Student: The target is chloroplast 30S ribosomal protein 3 from Chrysochromulina, possibly just one domain of it, and the binder is an antibody Fv.
Target: MKLELKILWSNNFLGLAIDQTSTKCRLPITSYYFWPKTEAWEQLKIELAFKPWIKDREKAHILNSAAEVMNFWRANRNSEPFKEVINHFPDVNIVKINT
Starting antibody: VH: QVQLVQSGAEVKKPGASVKVSCKASGYTDTGLLISWVRQAPGQGLEWMGVILIPDFVNYAQKLQGRVTMTTDTSTSTAYMELRSLRSDDTAVYYCARKTIRPLDVWGQGTTVTVSS VL: DIQMTQSPSSLSASVGDRVTITCRASEDISYRLSWYQQKPGKAPKLLIYAISKLETGVPSRFSGSGSGTDFTLTISSLQPEDFATYYCQQGFFEYTFGQGTKLEIK

In silico complex, binder last:
Amino acid sequence: MKLELKILWSNNFLGLAIDQTSTKCRLPITSYYFWPKTEAWEQLKIELAFKPWIKDREKAHILNSAAEVMNFWRANRNSEPFKEVINHFPDVNIVKINT
Amino acid sequence: QVQLVQSGAEVKKPGASVKVSCKASGYTDTGLLISWVRQAPGQGLEWMGVILIPDFVNYAQKLQGRVTMTTDTSTSTAYMELRSLRSDDTAVYYCARKTIRPLDVWGQGTTVTVSS
Amino acid sequence: DIQMTQSPSSLSASVGDRVTITCRASEDISYRLSWYQQKPGKAPKLLIYAISKLETGVPSRFSGSGSGTDFTLTISSLQPEDFATYYCQQGFFEYTFGQGTKLEIK
């Protein structure tokens, strides 16, 4: 079982959520949080703190990945083709949404 | 184009502190995602820490408690301060920025020499 | 932390040779593997990210492969400018580097 970061990508915001996955199943372990309107990174951190079966190293990795996507979005949301966004984060589930 | 320009060489005595600056140019309106990496003479690269979001810094465990990394967004400058210097802290200190890829832009390096 | 072990520590090769450098992570690092080139007195330069993706401006003779814990950098036909030290780096947690591989002219 490993963690997967899910991203809803828009020019105006990101939606962020975390699933726990295996070859057989997918279990949502957080709600979606929308940034920058909310403090999504902190909200994800708090939700993960209530999941003691997840190793601290895995929590740190997925939260770091969220921060990286958030910074990448801030820098590139208006200038980078979405195909290149996906290619930059092959281990993150990123879906474009039109708004 | 993003460029990172670091402050000049430093010579320090054991027990002192050093603060290295890293100024970003050619890029505006984003938070600085700056990693700091050092390289002792004749040795490999050692990751020191990264500023991931303003007010969130991830430090290498061996340096926790001795290092502080900050940013000043008004000047597009990142800072790394290393305290309680020892002779084995003698190294070239690099800042590197993640824009689209891991560490794709590097500063020129800052030599810090710690000698008694 | 996650240890990154490179092999070999150094090697000698001639212009035109095919060279492989390996990097092993102490645990699974997903796609978070990068390769850097460093020449004496210079800052490192990113070559490859996400295991196999070439950074802009990097010659196609460089390639990366691997998965999980075992990764390889390949130079298909060495050029004079390729003599340098090469580092792998994991981007999973506490972004450690391998110890480096020095590639020297034979």
Where is the site?

Tutor: Mainly along the helical stretch from target R57 to A75, plus W41 and the region around H88 to D91. Antibody numbering runs sequentially along each chain. All structures and binding outcomes here are computed predictions, not measurements.

Student: Round one is light-chain E27Q+F93W. In CDR-L1, E27 forms a salt bridge with target R57; in CDR-L3, F93 rests against R57 and A60. Does the variant outperform the starting template?

Tutor: No, it is predicted to underperform badly, with no reliable pose. Lost charge or added bulk could be responsible.

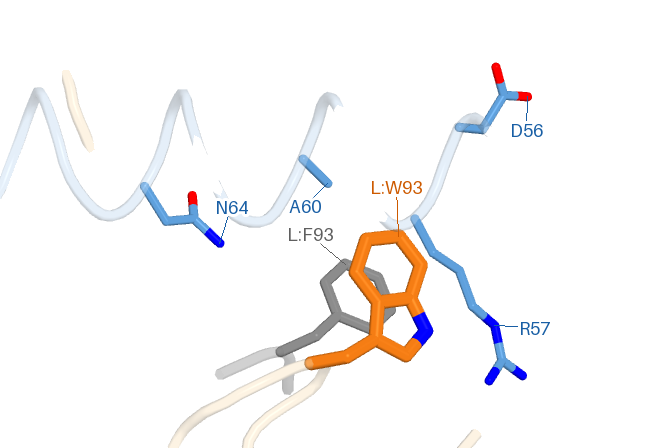
Light-chain F93W near target R57 and A60, with old side chains gray, new ones orange and target residues blue. Here and below, any dashes link polar atoms that lie close in one sampled model; the description keeps to bonds found in a majority of the models.

Student: In CDR-H3, heavy-chain K98 pairs with target E68, and I100 touches F72 and H88. Would you expect K98Q+I100F to help engagement?

Tutor: No, it should hinder it. The predicted placement is uncertain; losing the salt bridge is one plausible cause.

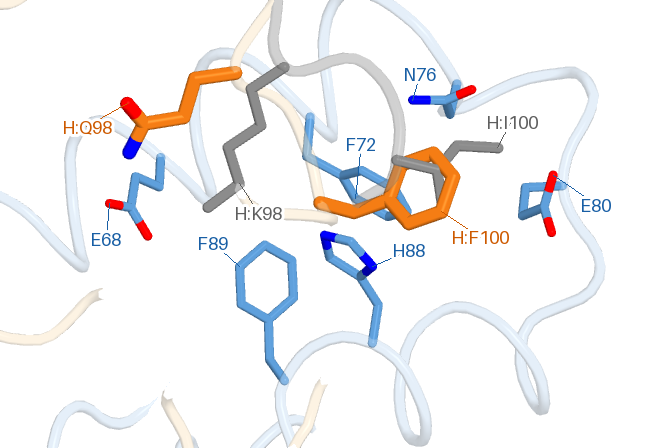
Heavy-chain K98Q+I100F laid onto the earlier pose, near target E68, F72 and H88.

Student: Light-chain S30 hydrogen-bonds to target D91, and F92 contacts H61. With S30R+F92Y, does the binder hold on differently?

Tutor: Yes, it is predicted to hold on far better, and becomes the template. R30 lies against D91, while Y92 keeps H61 and adds hydrogen bonds to target K2 and E58. The new hydroxyl and a positive charge near D91 may both contribute.

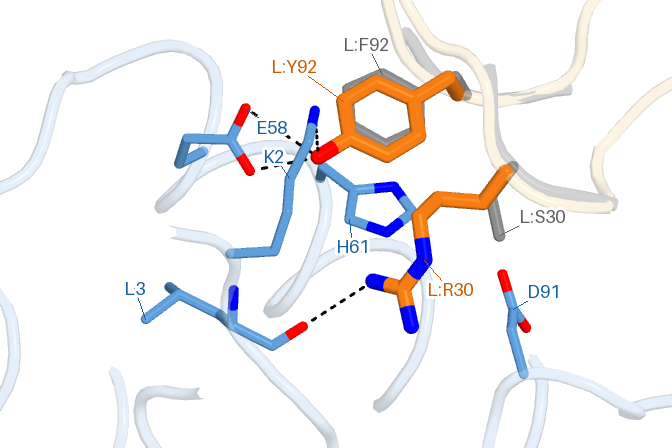
Light-chain S30R+F92Y near target K2, E58, H61 and D91.

Student: Heavy-chain F56, in CDR-H2, leans on target W41, and I100 on F72. Would F56Y+I100G strengthen binding?

Tutor: Yes, predicted binding gets stronger, and we carry both forward. Y56 keeps W41 and hydrogen-bonds to target N64, while G100 only grazes H88. The added bond may help, but neither mutation is tested alone.

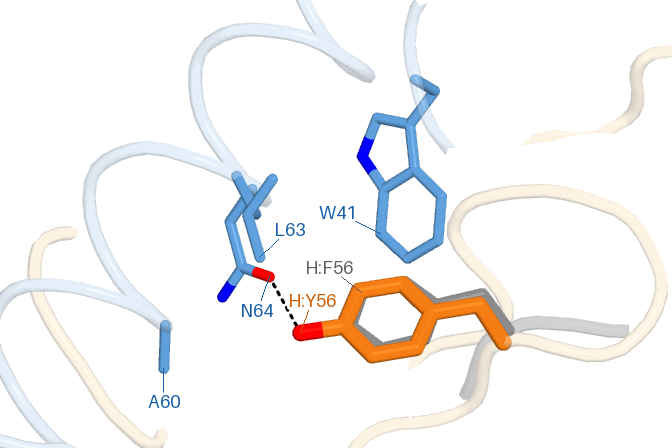
Heavy-chain F56Y near target W41 and N64.

Student: Light-chain framework Y49 touches and hydrogen-bonds to target H88. Should Y49V leave binding intact, or change it?

Tutor: Leave it intact, by prediction, so the template stays. Valine makes no lasting contact, suggesting that this interaction is dispensable.

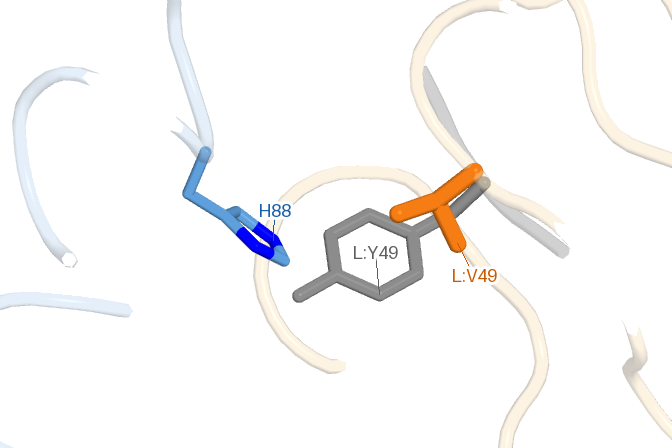
Light-chain Y49V near target H88.

Student: Heavy-chain L52 touches target N64 and bonds to N71 through its backbone. Light-chain R32 bonds to S65, E68 and D91. Does heavy-chain L52P + light-chain R32K outperform the template?

Tutor: No, it falls far behind in the prediction. The pose shifts, P52 disengages, and K32 only brushes the target. Proline lacks a backbone NH and lysine offers fewer hydrogen bonds, so either could matter.

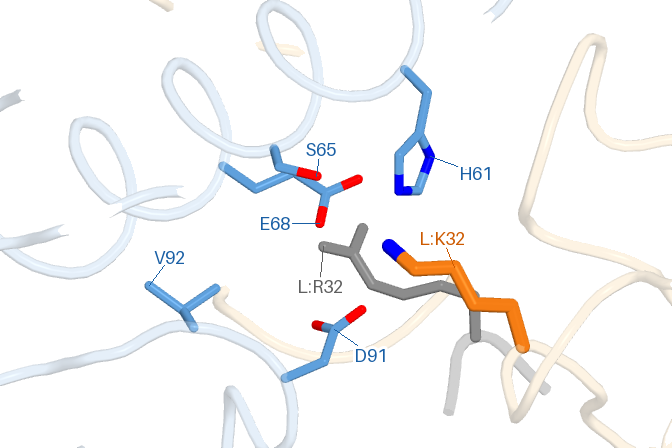
Light-chain R32K near target S65, E68 and D91.

Student: Light-chain E27 pairs with target R57, and Y31 covers P90 and D91. Would E27K+Y31N help engagement?

Tutor: No, it should hinder it severely, and no dependable pose emerges. Lysine might repel R57, while asparagine gives up the ring against P90.

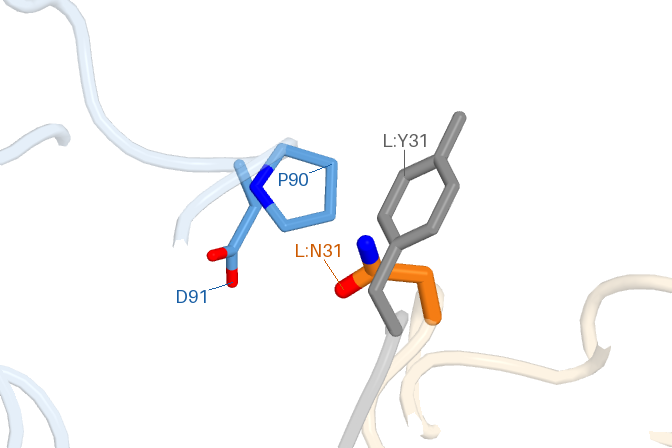
Light-chain Y31N near target P90 and D91.

Student: Back to heavy-chain L52, against target N64 and N71. Does L52G alone change the hold?

Tutor: Yes, the modelled hold weakens. Glycine hardly reaches N71, heavy-chain I53 leaves target W41, and heavy-chain N58 loses its bond to N64. Leucine probably helps position the loop.

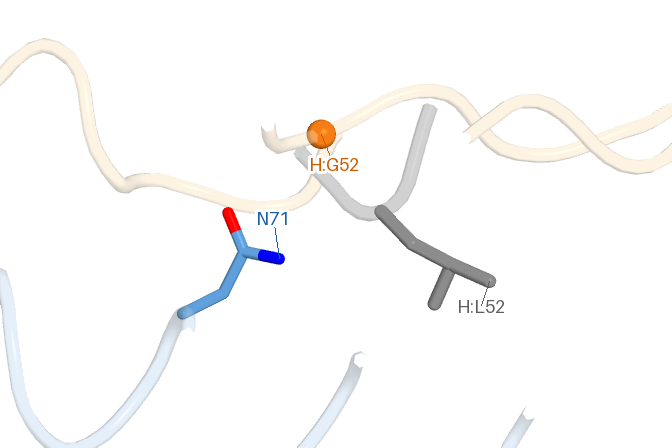
Heavy-chain L52G near target N71, with the old binder laid onto the new pose.

Student: And light-chain R32K alone, at the residue linking target S65, E68 and D91? Would binding get stronger?

Tutor: No, it is predicted to weaken sharply. Lysine keeps only the E68 salt bridge. Charge alone seems insufficient: arginine's broad guanidinium group can reach several partners at once.

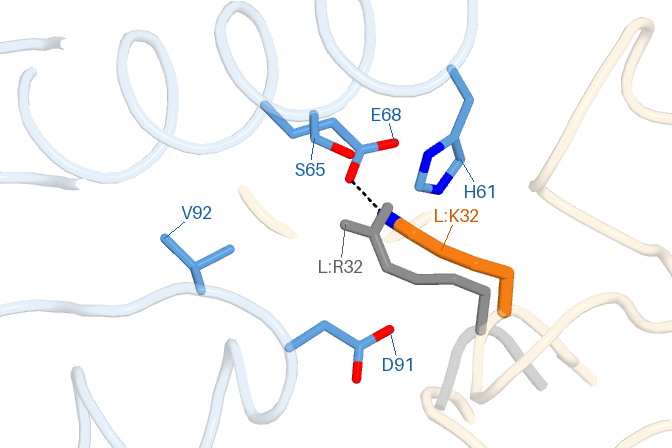
Light-chain R32K near target S65, E68 and D91.

Student: Light-chain Y49 contacts target H88, and Y92 contacts R57, E58 and H61. Should Y49N+Y92T leave binding intact?

Tutor: It should change it, much for the worse. Both replacements scarcely touch the target, and the pose moves. Since valine is tolerated at 49, I suspect the lost ring at 92, though that is not isolated.

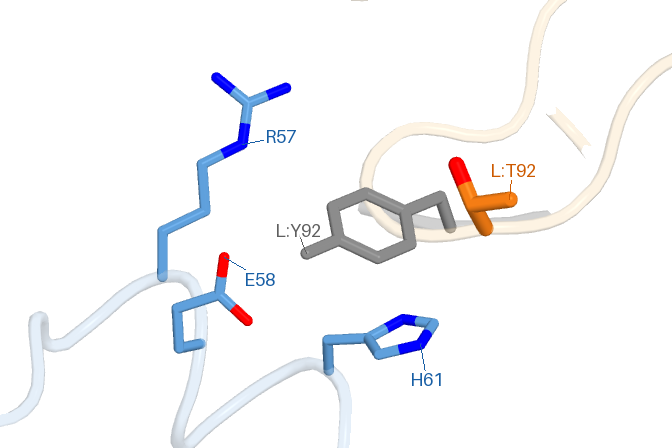
Light-chain Y92T near target R57, E58 and H61.

Student: Light-chain Y95, in CDR-L3, hydrogen-bonds to target N64. Does Y95P outperform the template?

Tutor: No, its predicted binding is far poorer. Proline makes no stable contact; it removes the hydroxyl and may also distort the loop.

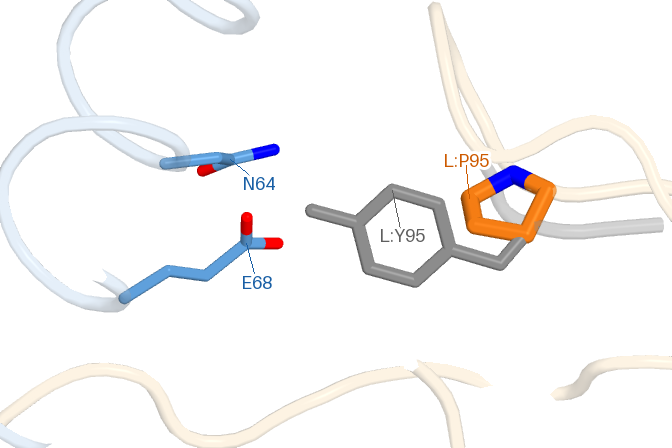
Light-chain Y95P near target N64 and E68.

Student: Heavy-chain L103, in CDR-H3, has no consistent target contact. Would L103F help engagement?

Tutor: No, it should hinder it. Phenylalanine makes no contact either, though heavy-chain Y56 loses its bond to target N64. The contacts don't clearly explain the result.

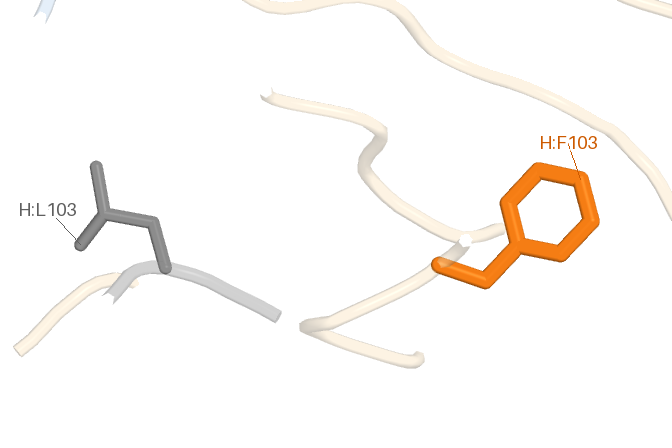
Heavy-chain L103F, with the old binder laid onto the new pose and no target residue close enough to draw.

Student: Heavy-chain R101, also in CDR-H3, forms a salt bridge with target E80. Does R101P change the hold?

Tutor: Yes, the predicted hold is far better, and this becomes the template. Proline sits against target F89, while heavy-chain T30 gains R74 and A75, and the G31 backbone bonds to N71 in place of L52's. A compact nonpolar residue may let the heavy chain seat better.

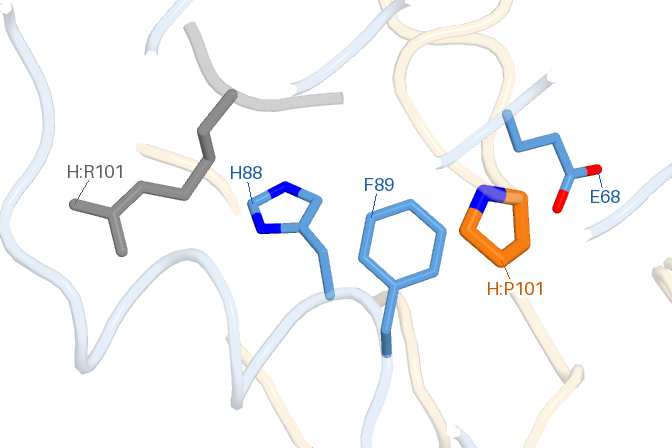
Heavy-chain R101P near target H88 and F89, with the old binder laid onto the new pose.

Student: Heavy-chain L52 touches target N64. Light-chain R30 touches D91 and the like-charged K2, and bonds to the L3 backbone. Would heavy-chain L52G + light-chain R30Y strengthen binding?

Tutor: No, it is expected to weaken greatly. G52 loses contact, and Y30 keeps only K2. L52G already hurts the previous template, so the share due to R30Y is unclear.

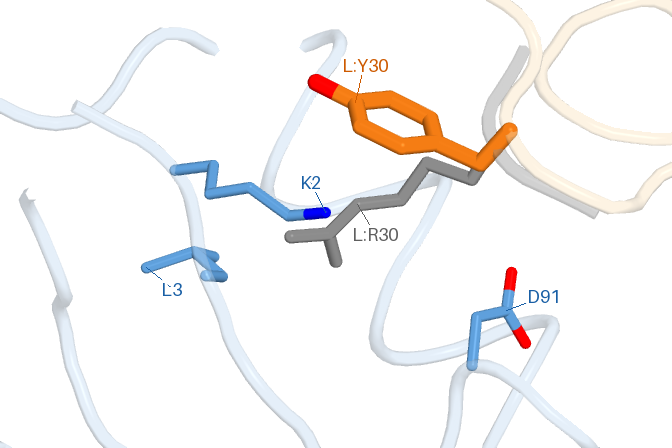
Light-chain R30Y near target K2, L3 and D91.

Student: Heavy-chain P101 rests on target F89. Should P101V leave binding intact?

Tutor: Yes, it is predicted to stay intact, and the template keeps proline. Valine also meets F89, suggesting that compact nonpolar character matters more than proline's ring.

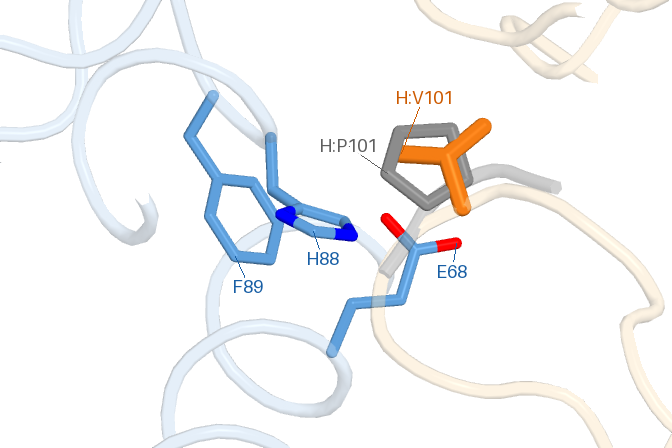
Heavy-chain P101V near target H88 and F89.

Student: Heavy-chain L52 contacts target N64, and light-chain Y92 contacts E58 and H61. Does heavy-chain L52P + light-chain Y92R outperform the template?

Tutor: No, it is modelled as far weaker. R92 gains a salt bridge with E58, but P52 loses contact, and heavy-chain I53 and N58 release W41 and N64. A disturbed CDR-H2 may contribute, though the mutations aren't separated.

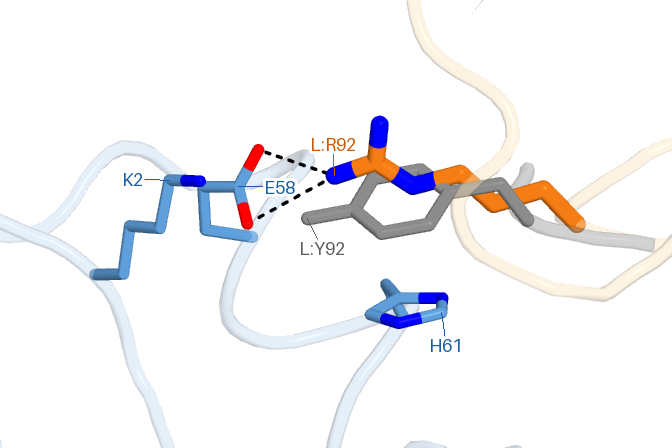
Light-chain Y92R near target E58 and H61.

Student: In CDR-H1, heavy-chain D29 grazes target R74, and L33 lies against E68 and N71. Would D29S+L33I help engagement?

Tutor: No, predicted engagement seems unaffected, so the template stays. S29 skims A75, and I33 keeps both contacts, as might suit a similar-sized side chain.

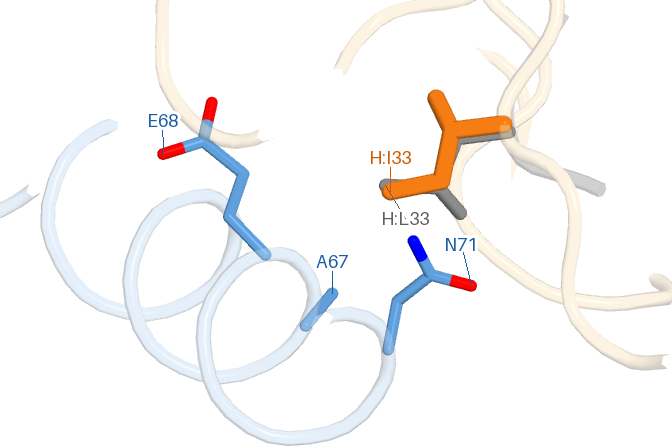
Heavy-chain L33I near target E68 and N71.

Student: Which design comes out best?

Tutor: The one carrying light-chain S30R+F92Y and heavy-chain F56Y+I100G+R101P. It is predicted to bind far better than the start, with a confidently modelled interface.
Final antibody: VH: QVQLVQSGAEVKKPGASVKVSCKASGYTDTGLLISWVRQAPGQGLEWMGVILIPDYVNYAQKLQGRVTMTTDTSTSTAYMELRSLRSDDTAVYYCARKTGPPLDVWGQGTTVTVSS VL: DIQMTQSPSSLSASVGDRVTITCRASEDIRYRLSWYQQKPGKAPKLLIYAISKLETGVPSRFSGSGSGTDFTLTISSLQPEDFATYYCQQGYFEYTFGQGTKLEIK

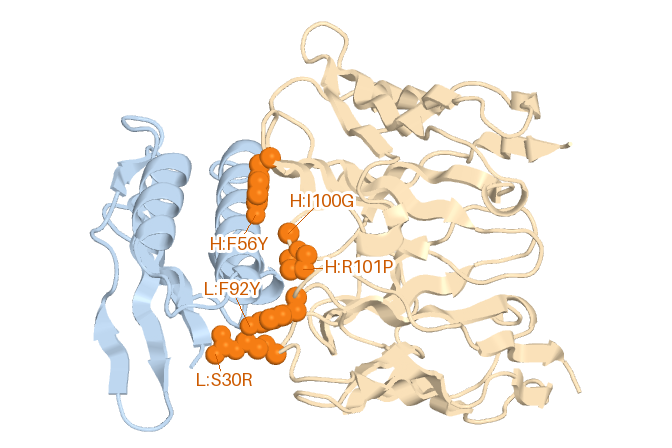
The final complex, with the target pale blue, the binder pale orange and side chains that differ from the start as orange spheres.

Student: So what does this target want from a binder?

Tutor: Single mutations give the clearest guidance. The predictions favor arginine at light-chain 32 to span target S65, E68 and D91, light-chain Y95 and heavy-chain L52 at N64, and a compact nonpolar residue at heavy-chain 101 against F89.

With less certainty, because the mutations come in pairs, they favor light-chain R30 near D91, Y92 at E58 and H61, and heavy-chain Y56 at W41 and N64, alongside G100. They also favor keeping light-chain E27 and F93 at R57, light-chain Y31 at P90, and heavy-chain K98 at E68. Light-chain 49 and heavy-chain 29 and 33 tolerate some change.

They argue against lysine at light-chain 32, proline at light-chain 95, glycine and possibly proline at heavy-chain 52, arginine at heavy-chain 101, and phenylalanine at heavy-chain 103.